The target is UPF0235 protein KKA62_03915, from the DPANN group.

Target sequence: MNKDINVNNHMNINNYIINNLIKIKVVPNSKKTELKEENNRLKLHLQAVPDKGKANQALVKFFKKEYNLNVEIKSGKTSREKILKIWE

Starting nanobody binder, numbered sequentially along the chain: QVQLQESGGGLVEAGGSLRLSCLGSGLASSFYAVGWFRQAPGKEREFVASINLDDDSTNYADSVKGRFTISRDNAKNTVYLQMSSLKPEDTAVYYCAGLAKEAGIVWGQGTQVTVSS

The predicted pose of the binder on its target:
């Protein structure tokens, strides 16, 4: 009995990185935090958080946890359209 | 709708040089950054070089450092890849891609580079 999803569906984020920049659109109040692609664009679905400042922190933690990328929000800190810069 | 189109590919002997061009429908007005990627038969597409169109900062894959140079000419809406000391391993289809300000990622259609010994 095979209960695990053994499908390699993970999006290749490297296709969306140019010069250490990533452009995303944040979709708040989602059931689950996940990154999806749509029409050569990235959407980051974020679960609801009690504090908007913590939403940006959750974004940074998500990229570190799921992609092992250290990111900072270069522009759009209060906008759903964000430019992230990858740093090492 | 922004577009990118590569040119300048061809057949060149090992040790030779070639300059690729990536013509945009705008550069700094339309893109945050532009990069070059390549794909050899049976291999995954790999990063080659990139340039930030605001501050001209550049990045290179280790395999091309010292041999390839990325540059841009905003007046001509063109990003260049100057390739020198070419090796057979550099044989691939070369693509330019841009992070567009009003869209997502924009890819060119590719130009073939073949390096013979």
């Amino acid at each position: 009995m095979n209960k695990d999803i053994n499908v390699n569906n993970h999006m290749n984020i490297n296709n969306y990185i140019i010069n250490n920049l990533i452009k995303i659109k944040v979709v708040p109040n989602s059931k689950k935090t996940e990154l999806k692609e749509e029409n050569n664009r990235l959407k980051l679905h974020l679960q609801a958080v009690p504090d908007k400042g913590k939403a940006n922190q959750a974004l940074v933690k998500f990229f570190k946890k799921e992609y092992n990328l250290n990111v900072e929000i270069k522009s759009g800190k209060t906008s759903r359209e964000k430019i992230l810069k990858i740093w090492e | 709708q922004v577009q990118l189109q590569e040119s300048g590919g061809g057949l060149v002997e090992a040790g030779g040089s070639l300059r690729l061009s990536c013509l945009g429908s705008g550069l700094a007005s339309s893109f945050y950054a532009v990069g070059w990627f390549r794909q050899a038969p049976g291999k995954e597409r790999e990063f080659v070089a990139s340039i930030n169109l605001d501050d001209d900062s550049t990045n290179y894959a280790d395999s091309v450092k010292g041999r390839f140079t990325i540059s841009r000419d905003n007046a001509k809406n063109t990003v260049y890849l100057q390739m020198s000391s070419l090796k057979p391993e550099d044989t691939a289809v070369y693509y330019c891609a841009g992070l567009a300000k009003e869209a997502g990622i924009v890819w060119g259609q590719g130009t073939q580079v073949t390096v013979s010994s």

All structures and outcomes here are computed predictions, and none has been measured in an experiment.

## Mutant 1: G35→R

Binder G35, in CDR1, only grazes target I18. If G35→R goes into the binder, is the complex more or less stable?

Prediction: Much less stable. No reliable binding arrangement emerges, so there are no new contacts to inspect. A long, charged arginine probably fits poorly where glycine sits beside a hydrophobic target side chain. The starting design remains the baseline.

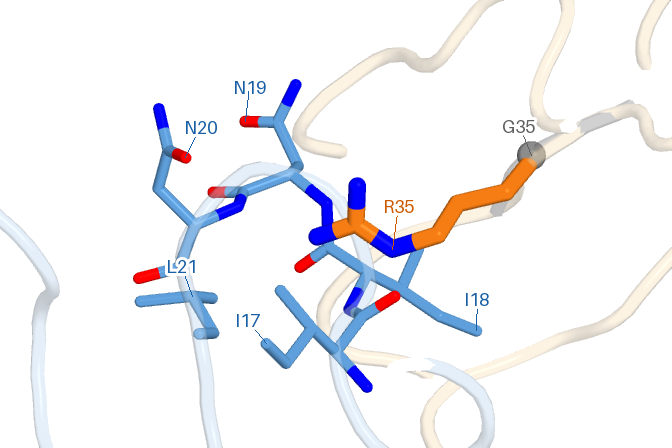
G35→R overlaid on the baseline pose near target I18 and N19, with the old residue gray, the new one orange and the target's residues blue. These views use one predicted model apiece and draw its polar contacts as dashes; only those that persist from model to model count as bonds in the text.

## Mutant 2: S50→Y, N52→H, L99→V

In the binder's CDR2, S50 rests against target N19 and hydrogen-bonds to it, while N52 brushes N19 and L21. In CDR3, L99 packs against target I18, L21 and K23. Could S50→Y, N52→H and L99→V together weaken the interaction?

Prediction: Yes, they likely weaken it greatly. The binder cannot be placed with confidence. Larger rings may crowd target N19 while the shorter valine withdraws hydrophobic contact, but this mutant cannot separate those effects.

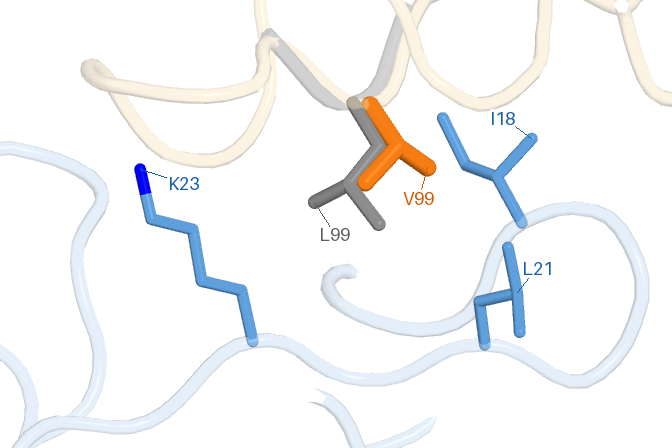
L99→V overlaid on the baseline pose, with target I18, L21 and K23.

## Mutant 3: K101→W, A103→Q, I105→Q

Binder K101 and A103, in CDR3, hydrogen-bond through their backbones to target K23. Binder I105 lies against target Y16 and I18 and pairs backbone to backbone with N40. Do K101→W, A103→Q and I105→Q weaken or strengthen binding?

Prediction: They sharply weaken modelled binding, leaving no dependable pose. Polar glutamine at 105 may be a poor partner for the target's aromatic and aliphatic side chains, though the other substitutions could also disturb the loop.

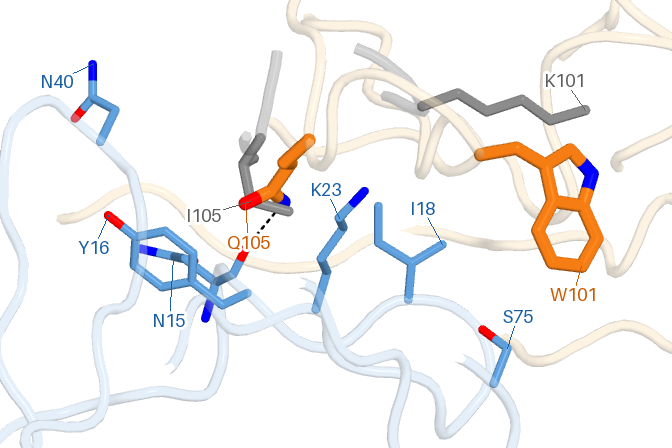
I105→Q and K101→W, with target Y16, I18, K23 and N40.

## Mutant 4: A33→F, N52→Y, G104→W

Binder A33, in CDR1, sits against target I18. Binder N52 lightly contacts target N19 and L21, and G104 in CDR3 skims target N40 and R41. How do A33→F, N52→Y and G104→W affect the bound state?

Prediction: The bound state is strongly destabilised, and no convincing complex forms in the model. Each substitution puts an aromatic ring in place of something smaller, so crowding is plausible, although no single position can be blamed.

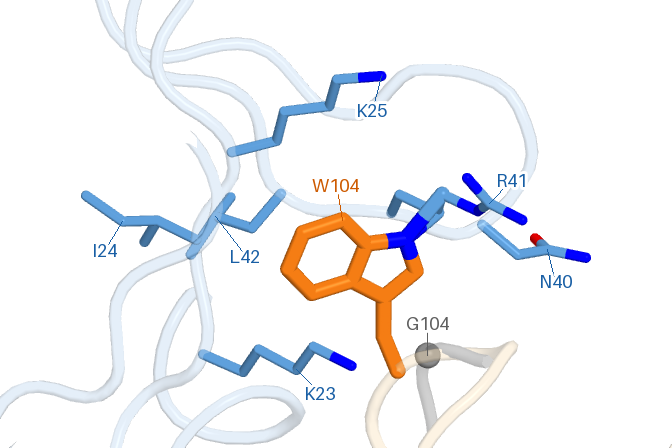
G104→W, with target K23, N40 and R41.

## Mutant 5: S50→G

Binder S50 both touches and hydrogen-bonds to target N19. Would S50→G, which removes its side chain, count as an affinity-maturing change?

Prediction: No, predicted affinity stays about flat. G50 hardly reaches target N19, but the backbones of binder S57 and N59 now hydrogen-bond to it, and binder framework residue F37 meets target I18. These gains may offset the lost serine contacts. The substitution is not carried forward.

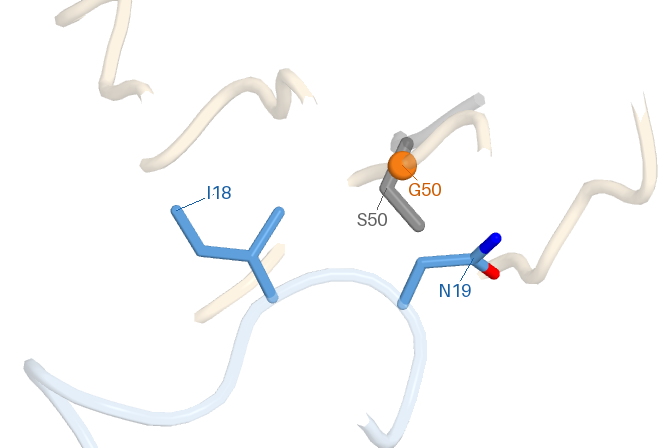
S50→G, with target I18 and N19.

## Mutant 6: T58→I, N59→Q, I105→V

In CDR2, binder T58 grazes target N19, and N59 grazes N19 and N20. Binder I105 contacts target Y16 and I18 and bonds to the N40 backbone. With T58→I, N59→Q and I105→V, is the complex more or less stable?

Prediction: More stable, and all three substitutions enter the baseline. V105 keeps the contacts of isoleucine, while I58 and Q59 remain peripheral. Binder F37 gains packing against target I18, and the S50 backbone gains a hydrogen bond to target N19. A smaller but still hydrophobic residue at 105 may let the binder settle more snugly, but the credit belongs to the set.

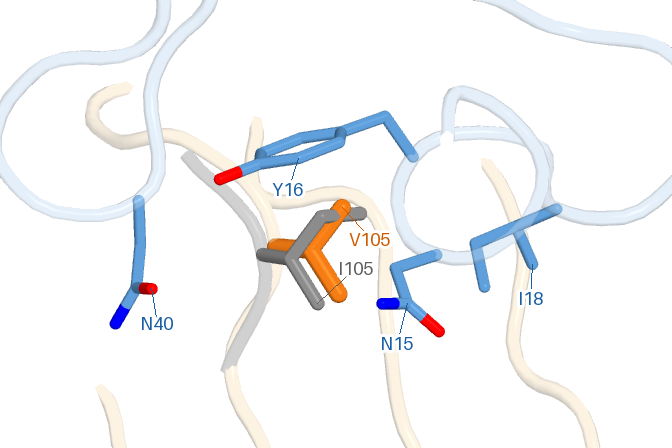
I105→V, with target N15, Y16, I18 and N40.

## Mutant 7: G104→D

Binder G104 makes only glancing contact with target N40 and R41. Could G104→D weaken the interaction?

Prediction: Yes, it likely weakens it. D104 leans on target R41 and forms a salt bridge with it, but neighbouring binder V105 loses its backbone hydrogen bond with target N40. Glycine may permit a loop shape that other residues resist, and the new charge pair apparently does not repay that cost.

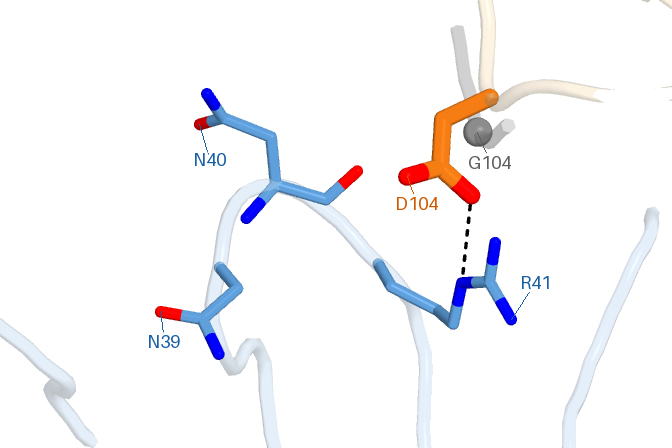
G104→D, with target N39, N40 and R41.

## Mutant 8: L99→V

Binder L99 spans target I18, L21 and K23. Does L99→V on its own weaken or strengthen binding?

Prediction: It greatly weakens computed binding. V99 retains packing only with target I18. Binder V105 also loses its I18 packing and N40 backbone bond, and the S50 backbone releases target N19. Valine is a carbon shorter than leucine and probably cannot bridge this patch, with consequences across the interface.

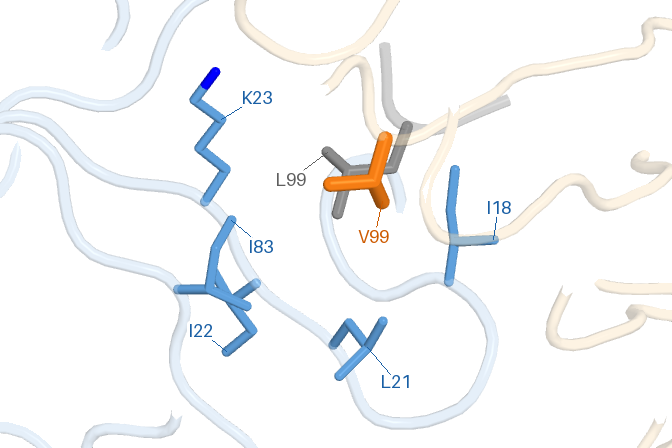
L99→V, with target I18, L21 and K23.

## Mutant 9: L99→R, A103→V, G104→K

In the binder's CDR3, L99 covers target I18, L21 and K23, the A103 backbone bonds to K23, and G104 brushes N40 and R41. What do L99→R, A103→V and G104→K do to the bound state?

Prediction: It is severely destabilised, with no trustworthy pose. Added positive charges near target K23 and R41 may be repelled, and the loop also gives up a hydrophobic anchor and a flexible glycine. Their separate shares are unknown.

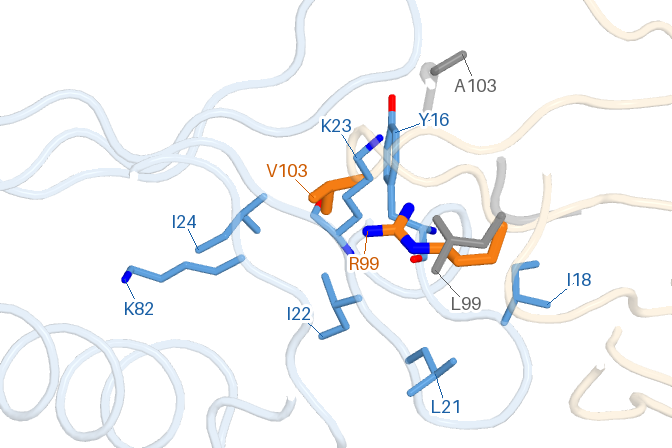
L99→R and A103→V overlaid on the baseline pose, with target I18, L21, K23 and K82.

## Mutant 10: V34→L, G35→S, V105→A

Binder V34 and G35 just reach target I18, while V105 packs against Y16 and I18 and pairs with the N40 backbone. Would V34→L, G35→S and V105→A mature affinity?

Prediction: No, they erode predicted affinity. A105 keeps only target Y16, L34 has no consistent target contact, and S35 grazes I18 and N19. Binder A33 trades target I18 for N19, L99 leaves K23, and S50 loses its backbone bond to N19. New hydrogen bonds, from binder E102 to target K23 and binder W107 to target N15, do not compensate. Alanine may be too small at 105, though the CDR1 substitutions could contribute.

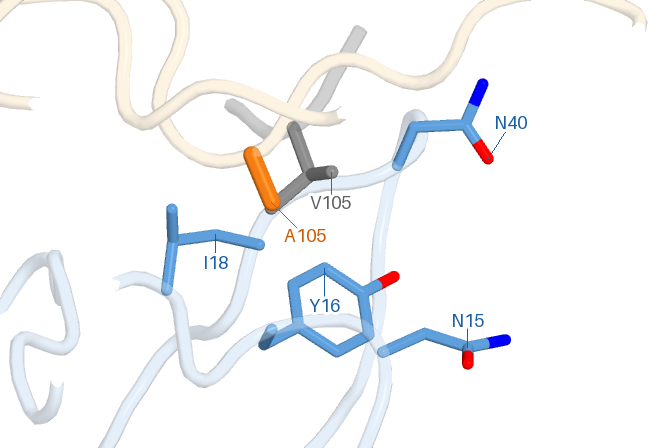
V105→A, with target N15, Y16, I18 and N40.

## Mutant 11: L99→I

Binder L99 lies across target I18, L21 and K23. If L99→I moves the side chain's branch point without changing its size, is the complex more or less stable?

Prediction: More stable, so I99 joins I58, Q59 and V105 in the baseline. It packs against the same target residues, while binder V105 loses its packing with target I18. The contacts alone do not explain the gain. Isoleucine may fit the patch better or stiffen the loop while keeping a reach that valine lacks.

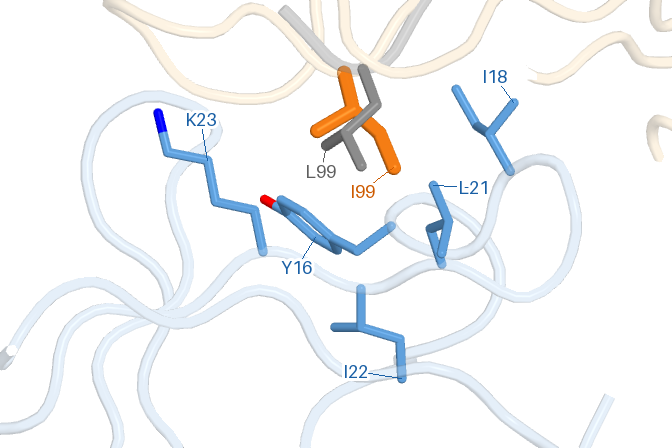
L99→I, with target Y16, I18, L21 and K23.

## Mutant 12: G104→N

Binder G104 still only skims target N40 and R41. Could G104→N, adding an uncharged polar side chain, weaken the interaction?

Prediction: Yes, it is expected to weaken it greatly. N104 packs against target Y16 and R41, but backbone hydrogen bonds from binder V105 to target N40 and binder E102 to target R41 disappear. Binder I99 also loses its packing with target K23. Since aspartate and asparagine both break the N40 pairing, loss of glycine is a likelier cause than charge.

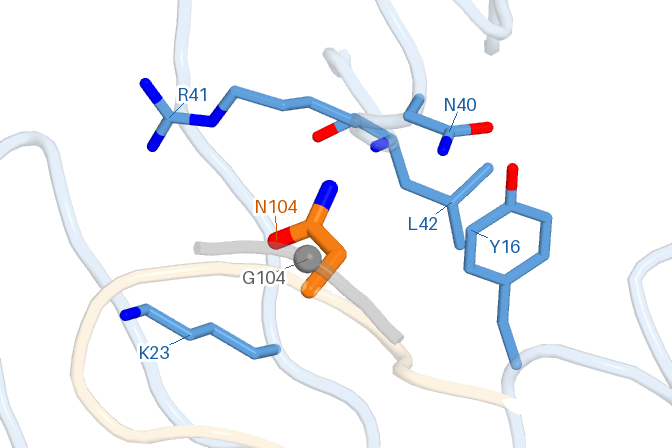
G104→N, with target Y16, K23, N40 and R41.

## Mutant 13: N52→S, K101→L, V105→H

Binder N52 brushes target N19 and L21, the K101 backbone bonds to target K23, and V105 rests on target Y16 while pairing with N40. Do N52→S, K101→L and V105→H weaken or strengthen binding?

Prediction: They weaken modelled binding by a wide margin. H105 contacts target Y16 and K23 and bonds to the Y16 backbone, but the N40 pairing is gone. S52 only grazes target N19, and L101 only grazes K23. Binder D54 gains a salt bridge to target K74, and Q59 a hydrogen bond to target N20. However, binder I99 leaves target K23, and the S50 and E102 backbones release target N19 and R41. New peripheral contacts seem a poor trade for central ones, whichever substitution is responsible.

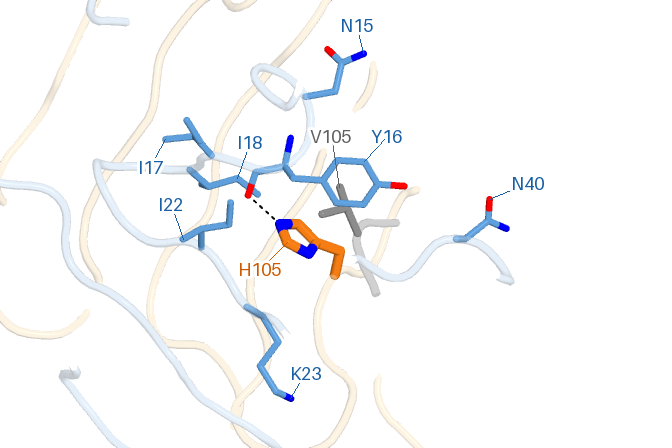
V105→H, with target Y16, I18, K23 and N40.

## Mutant 14: I58→P

Binder I58, in CDR2, has only marginal contact with target N19. How does I58→P affect the bound state?

Prediction: Its stability is essentially unaltered. P58 also grazes target N19, although binder S57 loses its hydrogen bond to that residue. Neither that bond nor the isoleucine side chain appears to contribute much. The baseline keeps I58.

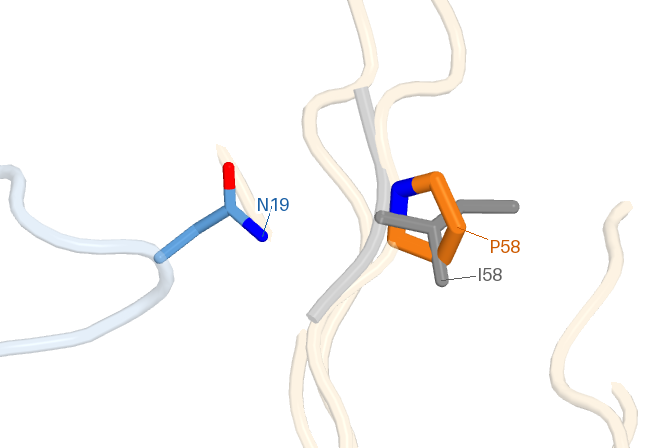
I58→P, with target N19.

## Mutant 15: S50→N, A103→I, G104→R

Binder S50 holds target N19 through packing and through side-chain and backbone hydrogen bonds. The binder's A103 backbone bonds to target K23, and G104 skims N40 and R41. Would S50→N, A103→I and G104→R be affinity-maturing?

Prediction: No, computed affinity falls. The binder shifts position, with I103 packing against target K23, S75, E81, K82 and I83, and binder Y32 engaging target L21, K74 and S75. N50 contacts target I18 and still bonds to N19, while R104 only grazes K23. Binder A33, Q59 and I99 lose packing with target I18, N19 and K23, respectively. The larger side chains together may draw the binder into a less favourable seat.

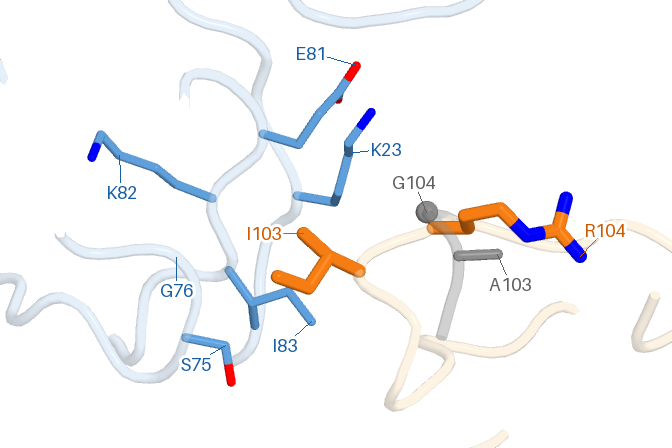
A103→I and G104→R, with the old binder overlaid on the new pose near target K23, S75, E81, K82 and I83.

## Mutant 16: S57→G

Binder S57, in CDR2, hydrogen-bonds to target N19. With S57→G, is the complex more or less stable?

Prediction: About equally stable. G57 bonds to target N19 through its backbone, which may stand in for the serine hydroxyl. The baseline keeps S57.

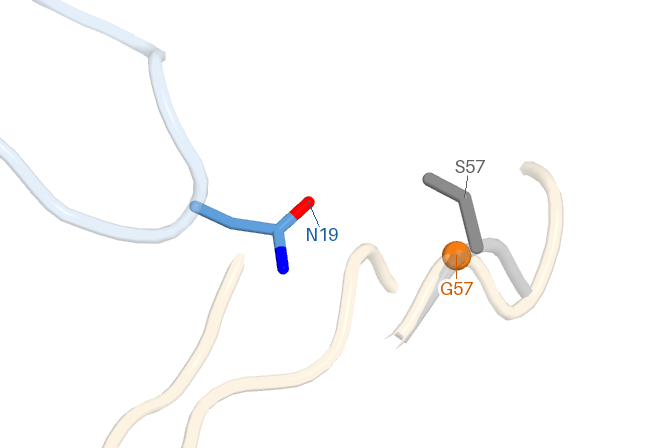
S57→G, with target N19.

## What does this target want from a binder?

The best design is mutant 11, carrying T58→I, N59→Q, L99→I and I105→V. It is predicted to bind far better than the start, with a confidently modelled interface.

Final sequence: QVQLQESGGGLVEAGGSLRLSCLGSGLASSFYAVGWFRQAPGKEREFVASINLDDDSIQYADSVKGRFTISRDNAKNTVYLQMSSLKPEDTAVYYCAGIAKEAGVVWGQGTQVTVSS

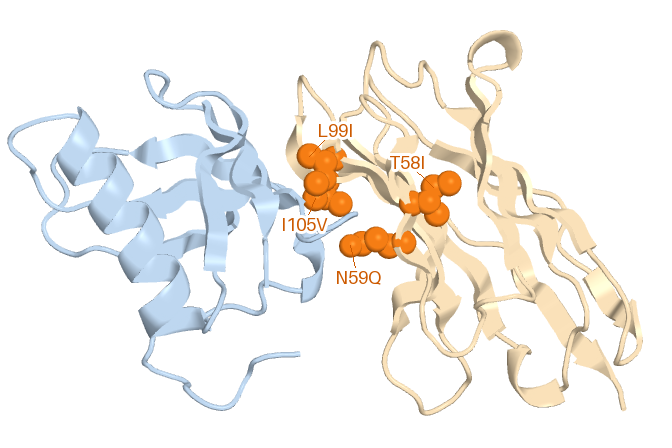
The whole final complex, with the target pale blue, the binder pale orange and the side chains that differ from the start as orange spheres.

The predictions favour closely fitted hydrophobic side chains in CDR3. Binder position 99 needs to span target I18, L21 and K23, where isoleucine does better than leucine and valine falls far short. At 105, valine or isoleucine packs against target Y16 and preserves the backbone pairing with N40, whereas combinations containing alanine, glutamine or histidine fare worse.

They also favour keeping the loop's backbone shape, in which binder A100, K101 and A103 hydrogen-bond to target K23, and E102 to target R41. Glycine at 104 appears to support this shape, since every mutant replacing it loses ground.

Around target I18, the favoured binder keeps small A33 and G35 alongside aromatic F37. Binder Y32 against target I83 and binder R45 bonded to target N15 add contacts that no substitution tests. The contacts of binder S50, S57 and Q59 with target N19 seem more forgiving, as glycine is tolerated at either 50 or 57.

The predictions argue against arginine at 35, several bulky or positively charged additions at once, and new side-chain contacts, even salt bridges, that come at the expense of CDR3's backbone hydrogen bonds.